Interviewer: A leucine sits on a helix of our target, a Fido domain-containing protein, just ahead of a glycine-rich loop.

The target sequence is: MTQYLTTNDLVAIAHLTMGGKALIRDAGLIDSAAHRPQATAFGQDAYPDLHVKAAALLHSVLRNHPLVDGNKRLAWVACRTFLALNGADFTPDVNEATEFVLAVAACDEDDLDKIASVLRARTA

The starting nanobody is: QVQLQESGGGLVQPGGSLRLSCAASGFPHGKIVSSWVRQAPGEGREWVSSIRDEGGTTWYADSVKGRFTIARDNVKNTLYLLMDSLKSDDTAVYYCAKGLNLRGRIILFYWGQGTQVTVSS

The two are predicted to dock like this:
């Protein structure tokens, strides 16, 4: 059974990444990001694969900017936390991960399957 | 910026003691869990001990129970591992790590560079 991050989990992660000083621009966007991986369409999971679910979470935060600052960090750490919670471990190289998130944020990349394939390559 | 820096490793004889330190910056109060994880040459990472930043609940691997003590200094924002009765199998690089306890699962996100502990036989 897939374990999902709650809205409160994302708030905790945001504060972790911002040294306790996360400034939430739009709390509804935090809630939307938390629920996006479990979205359904026509009675079925919109994102049935674990890594596509993680990509959807990452994409939601990167595009919607729920924080005043630190959205890239929130996106990365939330995505990593979701995958780890479900048994898909990352290597701990934060710098390499940051470069990946910056590349996604700088491109108009909406292909969640492409994002998921990159995440899958970085997990075991 | 979140940073972790370990120190206090070294060479020690069997039965000896060491204290490892991990200086941390950029971490909030709350759901943070601080951990020590070790890795012997050619082996995977082995969890050693964790402490909850609030409340101070501690956990230990069976291999170190009764010999190692994890502690935090909240004022200095420093994590410690007090190692007593050291054995040759304790030889490893020791990493401090920090993360979250999410509904009983400890997920570690930030890792230091490690400090070498060598117990000569």
């Amino acid at each position: 059974m897939t374990q999902y991050l709650t809205t409160n989990d994302l708030v905790a992660i945001a504060h972790l990444t911002m040294g306790g000083k996360a400034l939430i621009r739009d709390a509804g966007l935090i809630d939307s990001a938390a629920h996006r991986p479990q979205a359904t369409a026509f009675g079925q999971d919109a994102y049935p694969d674990l890594h596509v679910k993680a990509a959807a979470l990452l994409h939601s935060v990167l595009r919607n900017h729920p924080l005043v600052d630190g959205n890239k960090r929130l996106a990365w750490v939330a995505c990593r936390t979701f995958l780890a919670l479900n048994g898909a471990d990352f290597t701990p190289d934060v710098n390499e991960a940051t470069e990946f998130v910056l590349a996604v944020a700088a491109c108009d990349e909406d292909d969640l399957d492409k994002i998921a394939s990159v995440l899958r390559a970085r997990t075991a | 910026q979140v940073q972790l820096q370990e120190s206090g490793g070294g060479l020690v004889q069997p039965g000896g003691s060491l204290r490892l330190s991990c200086a941390a910056s950029g971490f909030p109060h709350g759901k943070i869990v601080s951990s020590w994880v070790r890795q012997a040459p050619g082996e995977g990472r082995e969890w050693v001990s964790s402490i909850r930043d609030e409340g101070g609940t501690t956990w230990y691997a069976d291999s170190v129970k009764g010999r190692f003590t994890i502690a935090r200094d909240n004022v200095k924002n420093t994590l410690y591992l007090l190692m007593d009765s050291l054995k040759s199998d304790d030889t490893a690089v020791y990493y401090c790590a920090k993360g979250l306890n999410l509904r009983g699962r400890i997920i570690l996100f930030y890792w230091g560079q490690g400090t070498q502990v060598t117990v000569s036989s």

How should we read what follows?

Designer: Every structure and outcome here is computed from a model of the interface rather than measured. That target leucine is Leu16, and numbering runs sequentially along each chain, without an antibody scheme. Each round is compared with the template, the best design so far. The starting nanobody has no reliable placement on the target.

Interviewer: What does R103H do, in the binder's CDR3 loop?

Designer: Predicted affinity is essentially unchanged, so the template stays. Neither arginine nor the shorter histidine gives a dependable pose, leaving no contacts to compare.

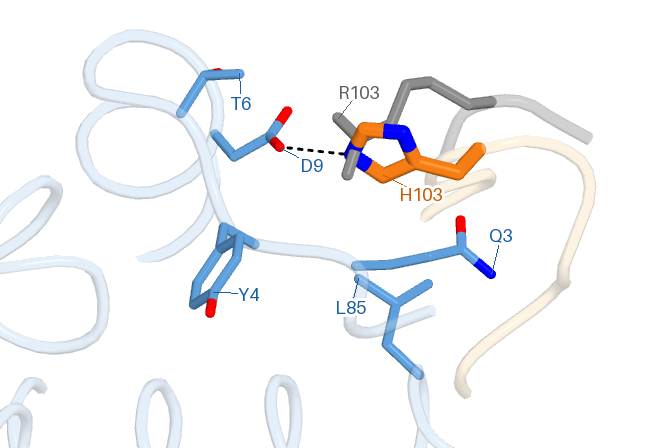
R103H is shown with the old side chain gray, the new one orange, and target residues including Tyr4, Asp9 and Leu85 blue. Throughout, dashed lines are the polar contacts of just the one model drawn; a bond that most other predictions lack is treated as absent in the text.

Interviewer: And L100Y with L102Y, in the same loop?

Designer: Predicted affinity decreases, and both leucines stay. The binder's placement is uncertain with or without the larger tyrosines, so contacts cannot explain the drop.

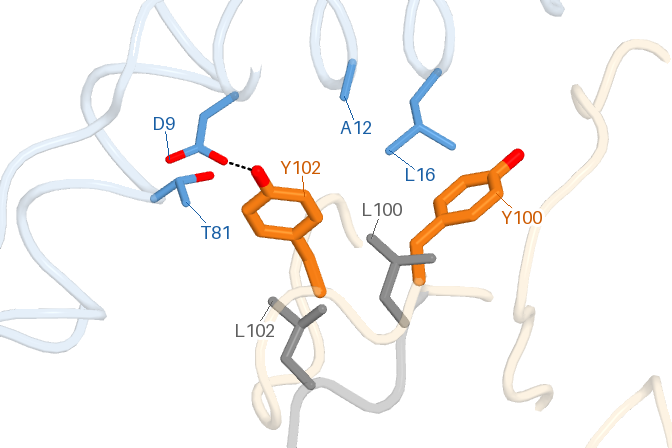
L100Y and L102Y appear near target Asp9, Ala12, Leu16 and Thr81, with the old binder laid onto the new pose.

Interviewer: What about I32W in CDR1, together with R103I?

Designer: This pair decreases predicted affinity and is dropped. It adds a bulky ring and removes a charge, but neither design has a trustworthy pose, and neither substitution can be singled out.

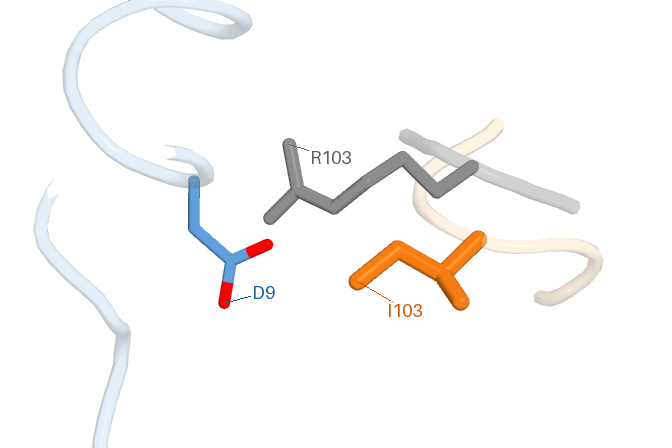
R103I is shown beside target Asp9.

Interviewer: How does F109L fare, further along CDR3?

Designer: Predicted affinity increases greatly, and this becomes the template. The nanobody now takes a defined position, with its Leu109 resting against Val77 and Thr81 on a target helix and its backbone hydrogen bonding to target Arg80. Leucine may fit this surface more easily than the larger phenyl ring.

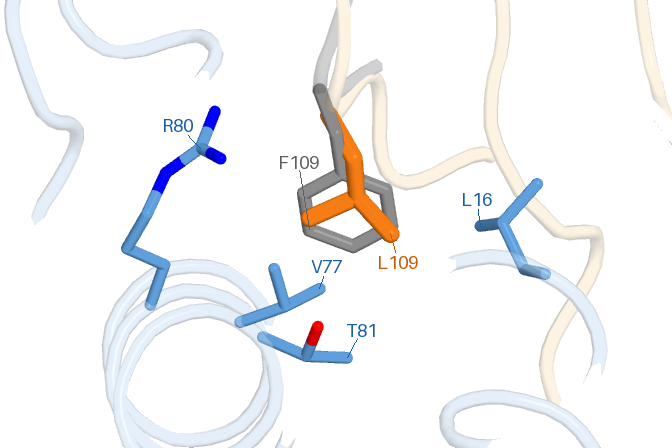
F109L is shown among target Leu16, Val77, Arg80 and Thr81.

Interviewer: What happens with L109T?

Designer: Predicted affinity decreases, so leucine stays. Threonine retains the contact with target Val77 and the backbone bond to Arg80, but loses Thr81. Its shorter, more polar side chain probably covers less of the helix.

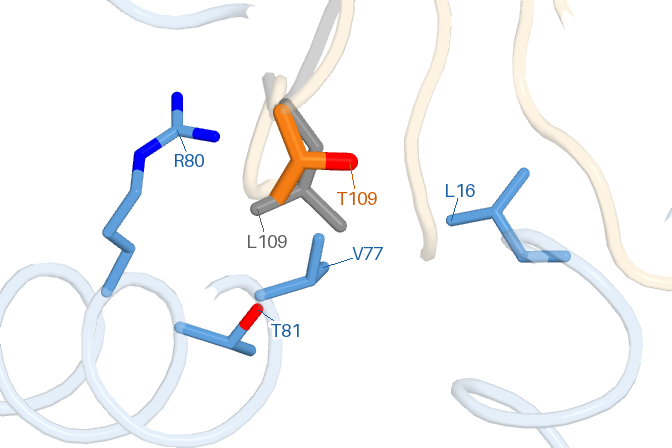
L109T appears with target Leu16, Val77, Arg80 and Thr81.

Interviewer: And F27V in CDR1, combined with Y110R in CDR3?

Designer: Predicted affinity holds about level, and the template stands. Binder position 27 trades target Leu16 for Gly20, while Arg110 lies against Leu16 as the tyrosine does. The pose shifts: binder Gly26 gains a backbone hydrogen bond with target Gly19, and binder His29 and Lys31 meet Ala12 and Asn8. Meanwhile, binder Pro28 leaves Leu16 and Gly19, and binder Arg45 leaves Pro92. The gains and losses may cancel.

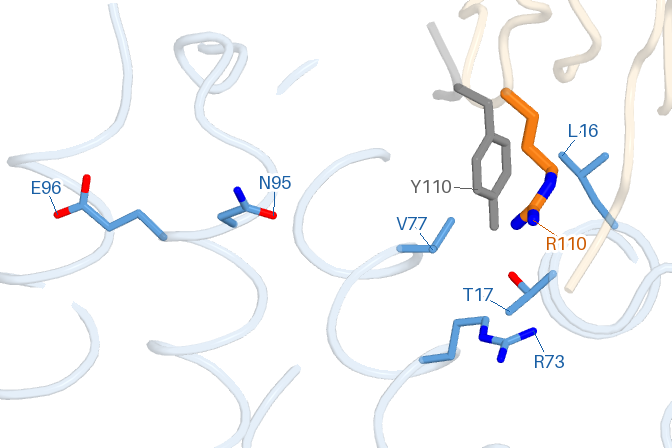
Y110R is shown with target residues including Leu16, Thr17, Arg73 and Glu96.

Interviewer: What does R105S do in CDR3?

Designer: It makes little difference to predicted affinity and is not kept. Binder Arg105 leans on target Leu85 and hydrogen bonds to its backbone, whereas serine only grazes it. Those arginine contacts seem dispensable in this template.

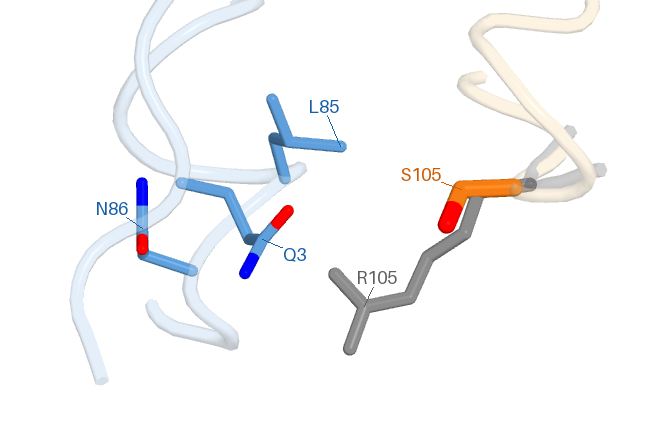
R105S appears near target Gln3, Leu85 and Asn86.

Interviewer: How about L100R with L102H?

Designer: Predicted affinity decreases sharply, and both are discarded. In the template, binder Leu100 nestles against target Ile13 and Leu16, while binder Leu102 just brushes Leu5, Asp9 and Thr81. The variant has no settled position. A charge on that hydrophobic patch is a plausible cause, though this round cannot separate the substitutions.

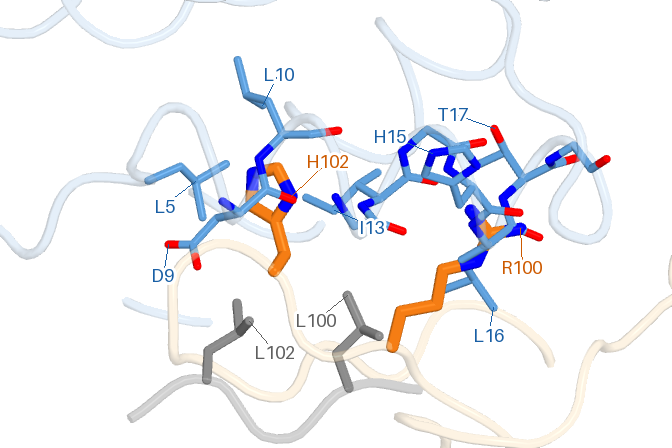
L100R and L102H are laid onto the earlier pose, near target residues including Leu5, Asp9, Ile13 and Leu16.

Interviewer: Back at position 105, what about R105L?

Designer: There is a decrease in predicted affinity, so arginine remains. Leucine loses the hydrogen bond and scarcely reaches target Leu85, but so does serine, without penalty. Here binder Leu100 also loses target Ile13, which suggests an indirect disturbance of the loop.

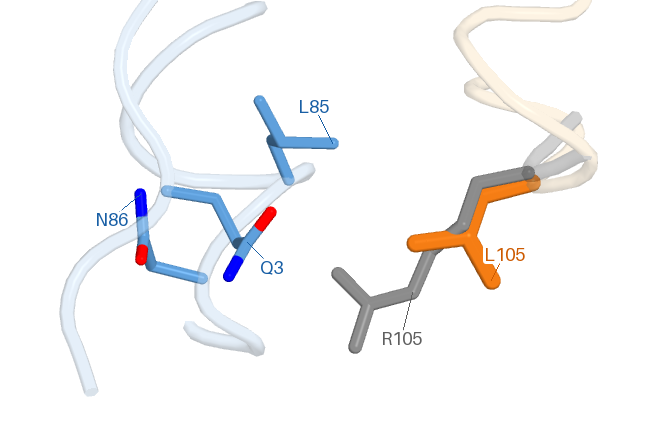
R105L is shown near target Gln3, Leu85 and Asn86.

Interviewer: And L109D?

Designer: Predicted affinity decreases steeply, and the template keeps leucine. Its fit against target Val77 and Thr81 gives way to an uncertain pose. Aspartate is short and costly to strip of water, which probably suits this patch poorly despite target Arg80 nearby.

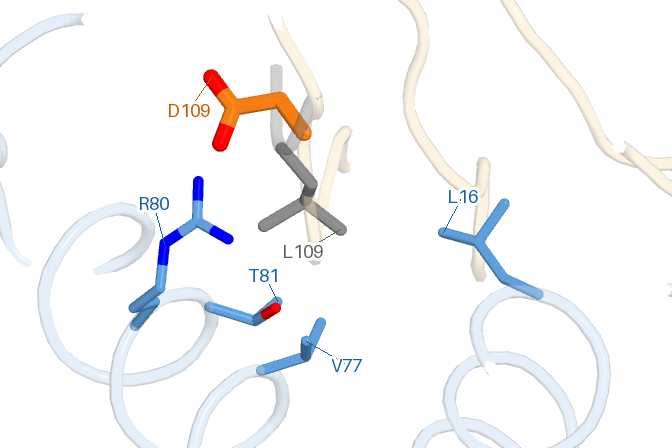
L109D is laid onto the earlier pose beside target Leu16, Val77, Arg80 and Thr81.

Interviewer: What comes of N101L, also in CDR3?

Designer: Predicted affinity increases, and N101L joins F109L in the template. Neither asparagine nor leucine touches the target consistently, so the effect is presumably indirect, perhaps through loop shape. Binder Lys31 gains a salt bridge with target Asp9, and binder Val2 and His29 meet Thr17 and Ala12. Binder Phe27 and Pro28 leave Leu16, and Pro28 also leaves Gly19.

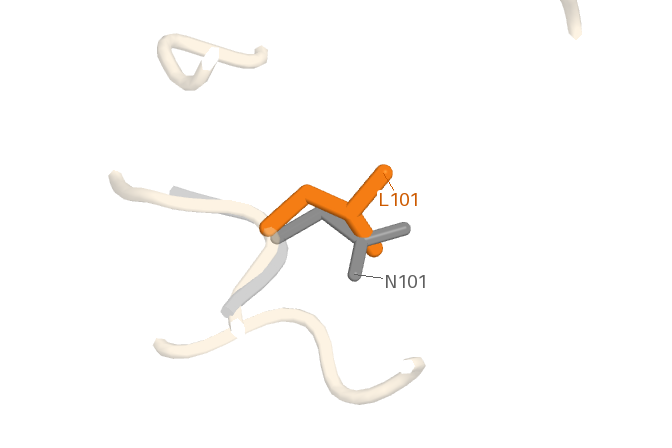
N101L is shown with no target residue close enough to draw.

Interviewer: What about G30S in CDR1 together with L109H?

Designer: Together they increase predicted affinity, and both enter the template. Position 30 makes no lasting target contact either way. In the preceding template, binder Leu109 touches target Val77 and Arg80, with a backbone bond to the latter. His109 lacks that bond but touches both residues, reaches Leu16 and Thr81, and hydrogen bonds to Thr81.

A compact ring with polar nitrogens may suit this partly polar patch better than phenylalanine does, although the credit belongs to the pair. Elsewhere, binder Phe27, Ile32 and Leu100 gain target Lys21, His15 and Thr81, respectively, while binder Val2 loses Thr17.

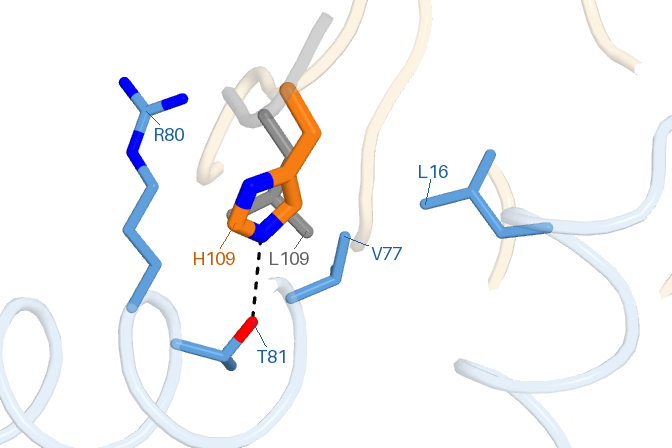
L109H appears among target Leu16, Val77, Arg80 and Thr81.

Interviewer: How does Y110N fare?

Designer: Predicted affinity decreases, so tyrosine stays. Its ring covers target Leu16 and Thr17, while asparagine only skims Leu16. Binder Lys31 adds contact with Asp9, but binder Gly26, Phe27 and Leu100 lose their links to Gly19, Lys21 and Thr81. Since arginine is tolerated here alongside F27V, reach may matter more than aromaticity.

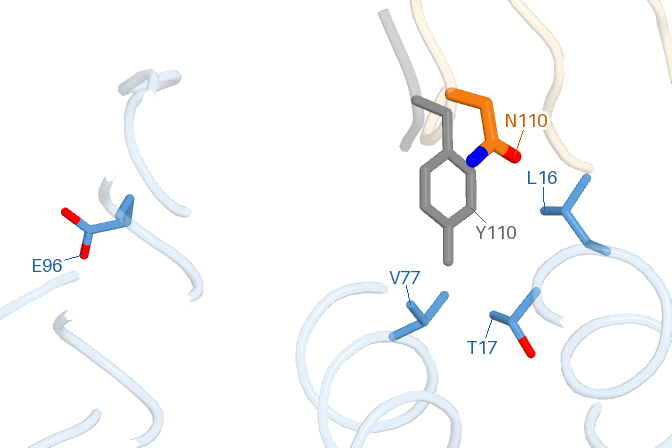
Y110N is shown with target Leu16, Thr17, Val77 and Glu96.

Interviewer: And G99K, near the start of CDR3?

Designer: It brings a large decrease in predicted affinity and is set aside. Binder Gly99 lightly touches target Leu16, and with lysine the nanobody cannot be placed reliably. There may be no room for a long charged side chain, or the loop may need glycine's flexibility.

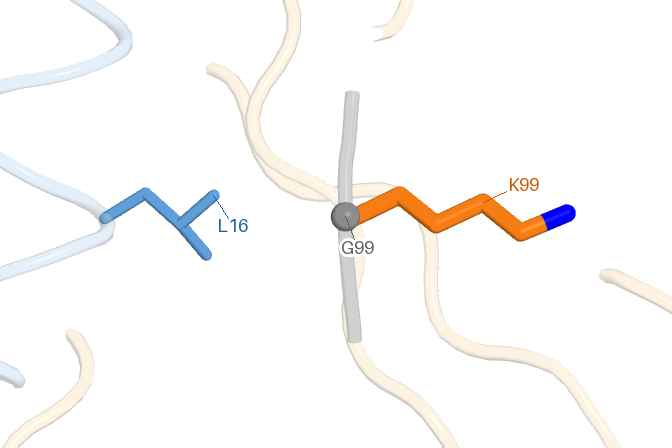
G99K is laid onto the earlier pose beside target Leu16.

Interviewer: What does G26D do in CDR1?

Designer: Predicted affinity decreases, and glycine is retained. Aspartate still touches target Gly19, but the hydrogen bond between their backbones disappears. Binder Phe27 also loses target His15 and Lys21, and binder Ile32 loses His15. Glycine probably allows a backbone shape that aligns CDR1 with the target loop.

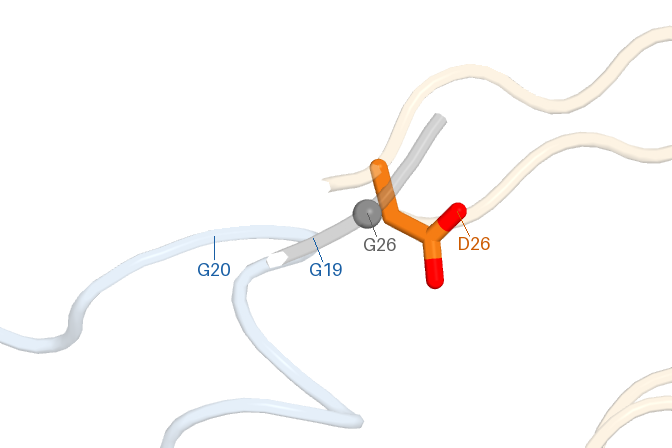
G26D appears beside target Gly19 and Gly20.

Interviewer: What about L100R alone?

Designer: Predicted affinity decreases drastically, leaving the template as it is. Binder Leu100 sits among target Ala12, Ile13, Leu16 and Thr81, whereas arginine yields no credible pose. L100R is thus damaging without L102H, probably because it puts a long, charged group into a largely nonpolar site.

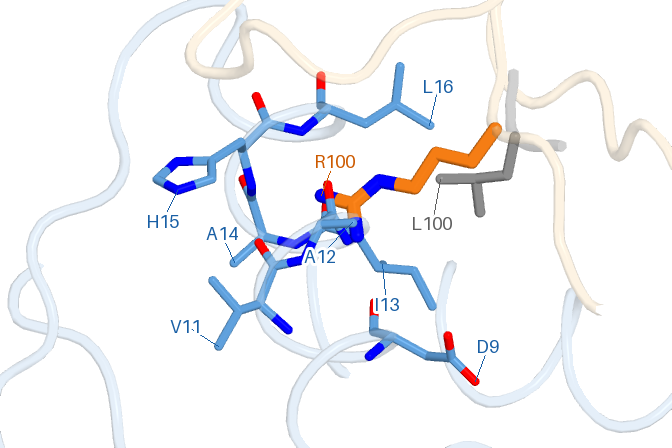
L100R is laid onto the earlier pose near target residues including Ala12, Ile13 and Leu16.

Interviewer: Which design comes out best overall?

Designer: The one carrying G30S, N101L and F109H, reached by way of Leu109. Its predicted affinity is far above that of the start, and its interface is modelled with confidence.

Its sequence is: QVQLQESGGGLVQPGGSLRLSCAASGFPHSKIVSSWVRQAPGEGREWVSSIRDEGGTTWYADSVKGRFTIARDNVKNTLYLLMDSLKSDDTAVYYCAKGLLLRGRIILHYWGQGTQVTVSS

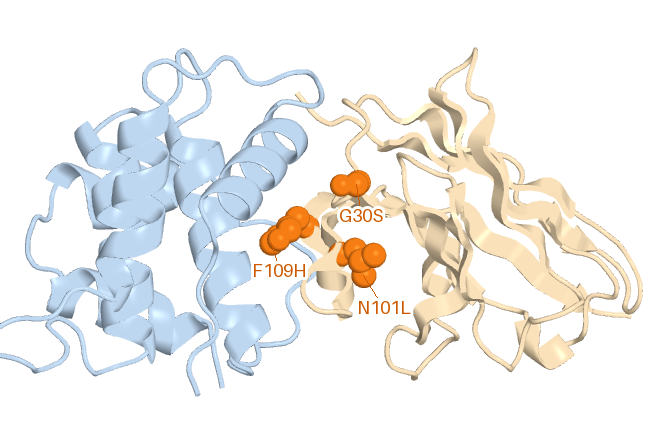
The whole final complex shows the target in pale blue and the binder in pale orange, with side chains that differ from the start as orange spheres.

Interviewer: So what does this target want from a binder?

Designer: The predictions favor covering target Leu16 and the neighboring helical surface. On the binder, that means leucine at 100, a far-reaching side chain such as tyrosine at 110, and leucine or histidine at 109, with histidine seen only alongside Ser30. They also favor glycine at 26 for backbone pairing, glycine at 99, and leucine at 101, which seems to act indirectly.

Around this core, binder Lys31 and Arg103 form modelled salt bridges with target Asp9, and binder Leu102 and Ile107 rest on target Leu85, though no round isolates the worth of those contacts. The predictions argue against arginine at 100, lysine at 99, aspartate at 26, leucine at 105, phenylalanine at 109, and short polar side chains at 109 or 110.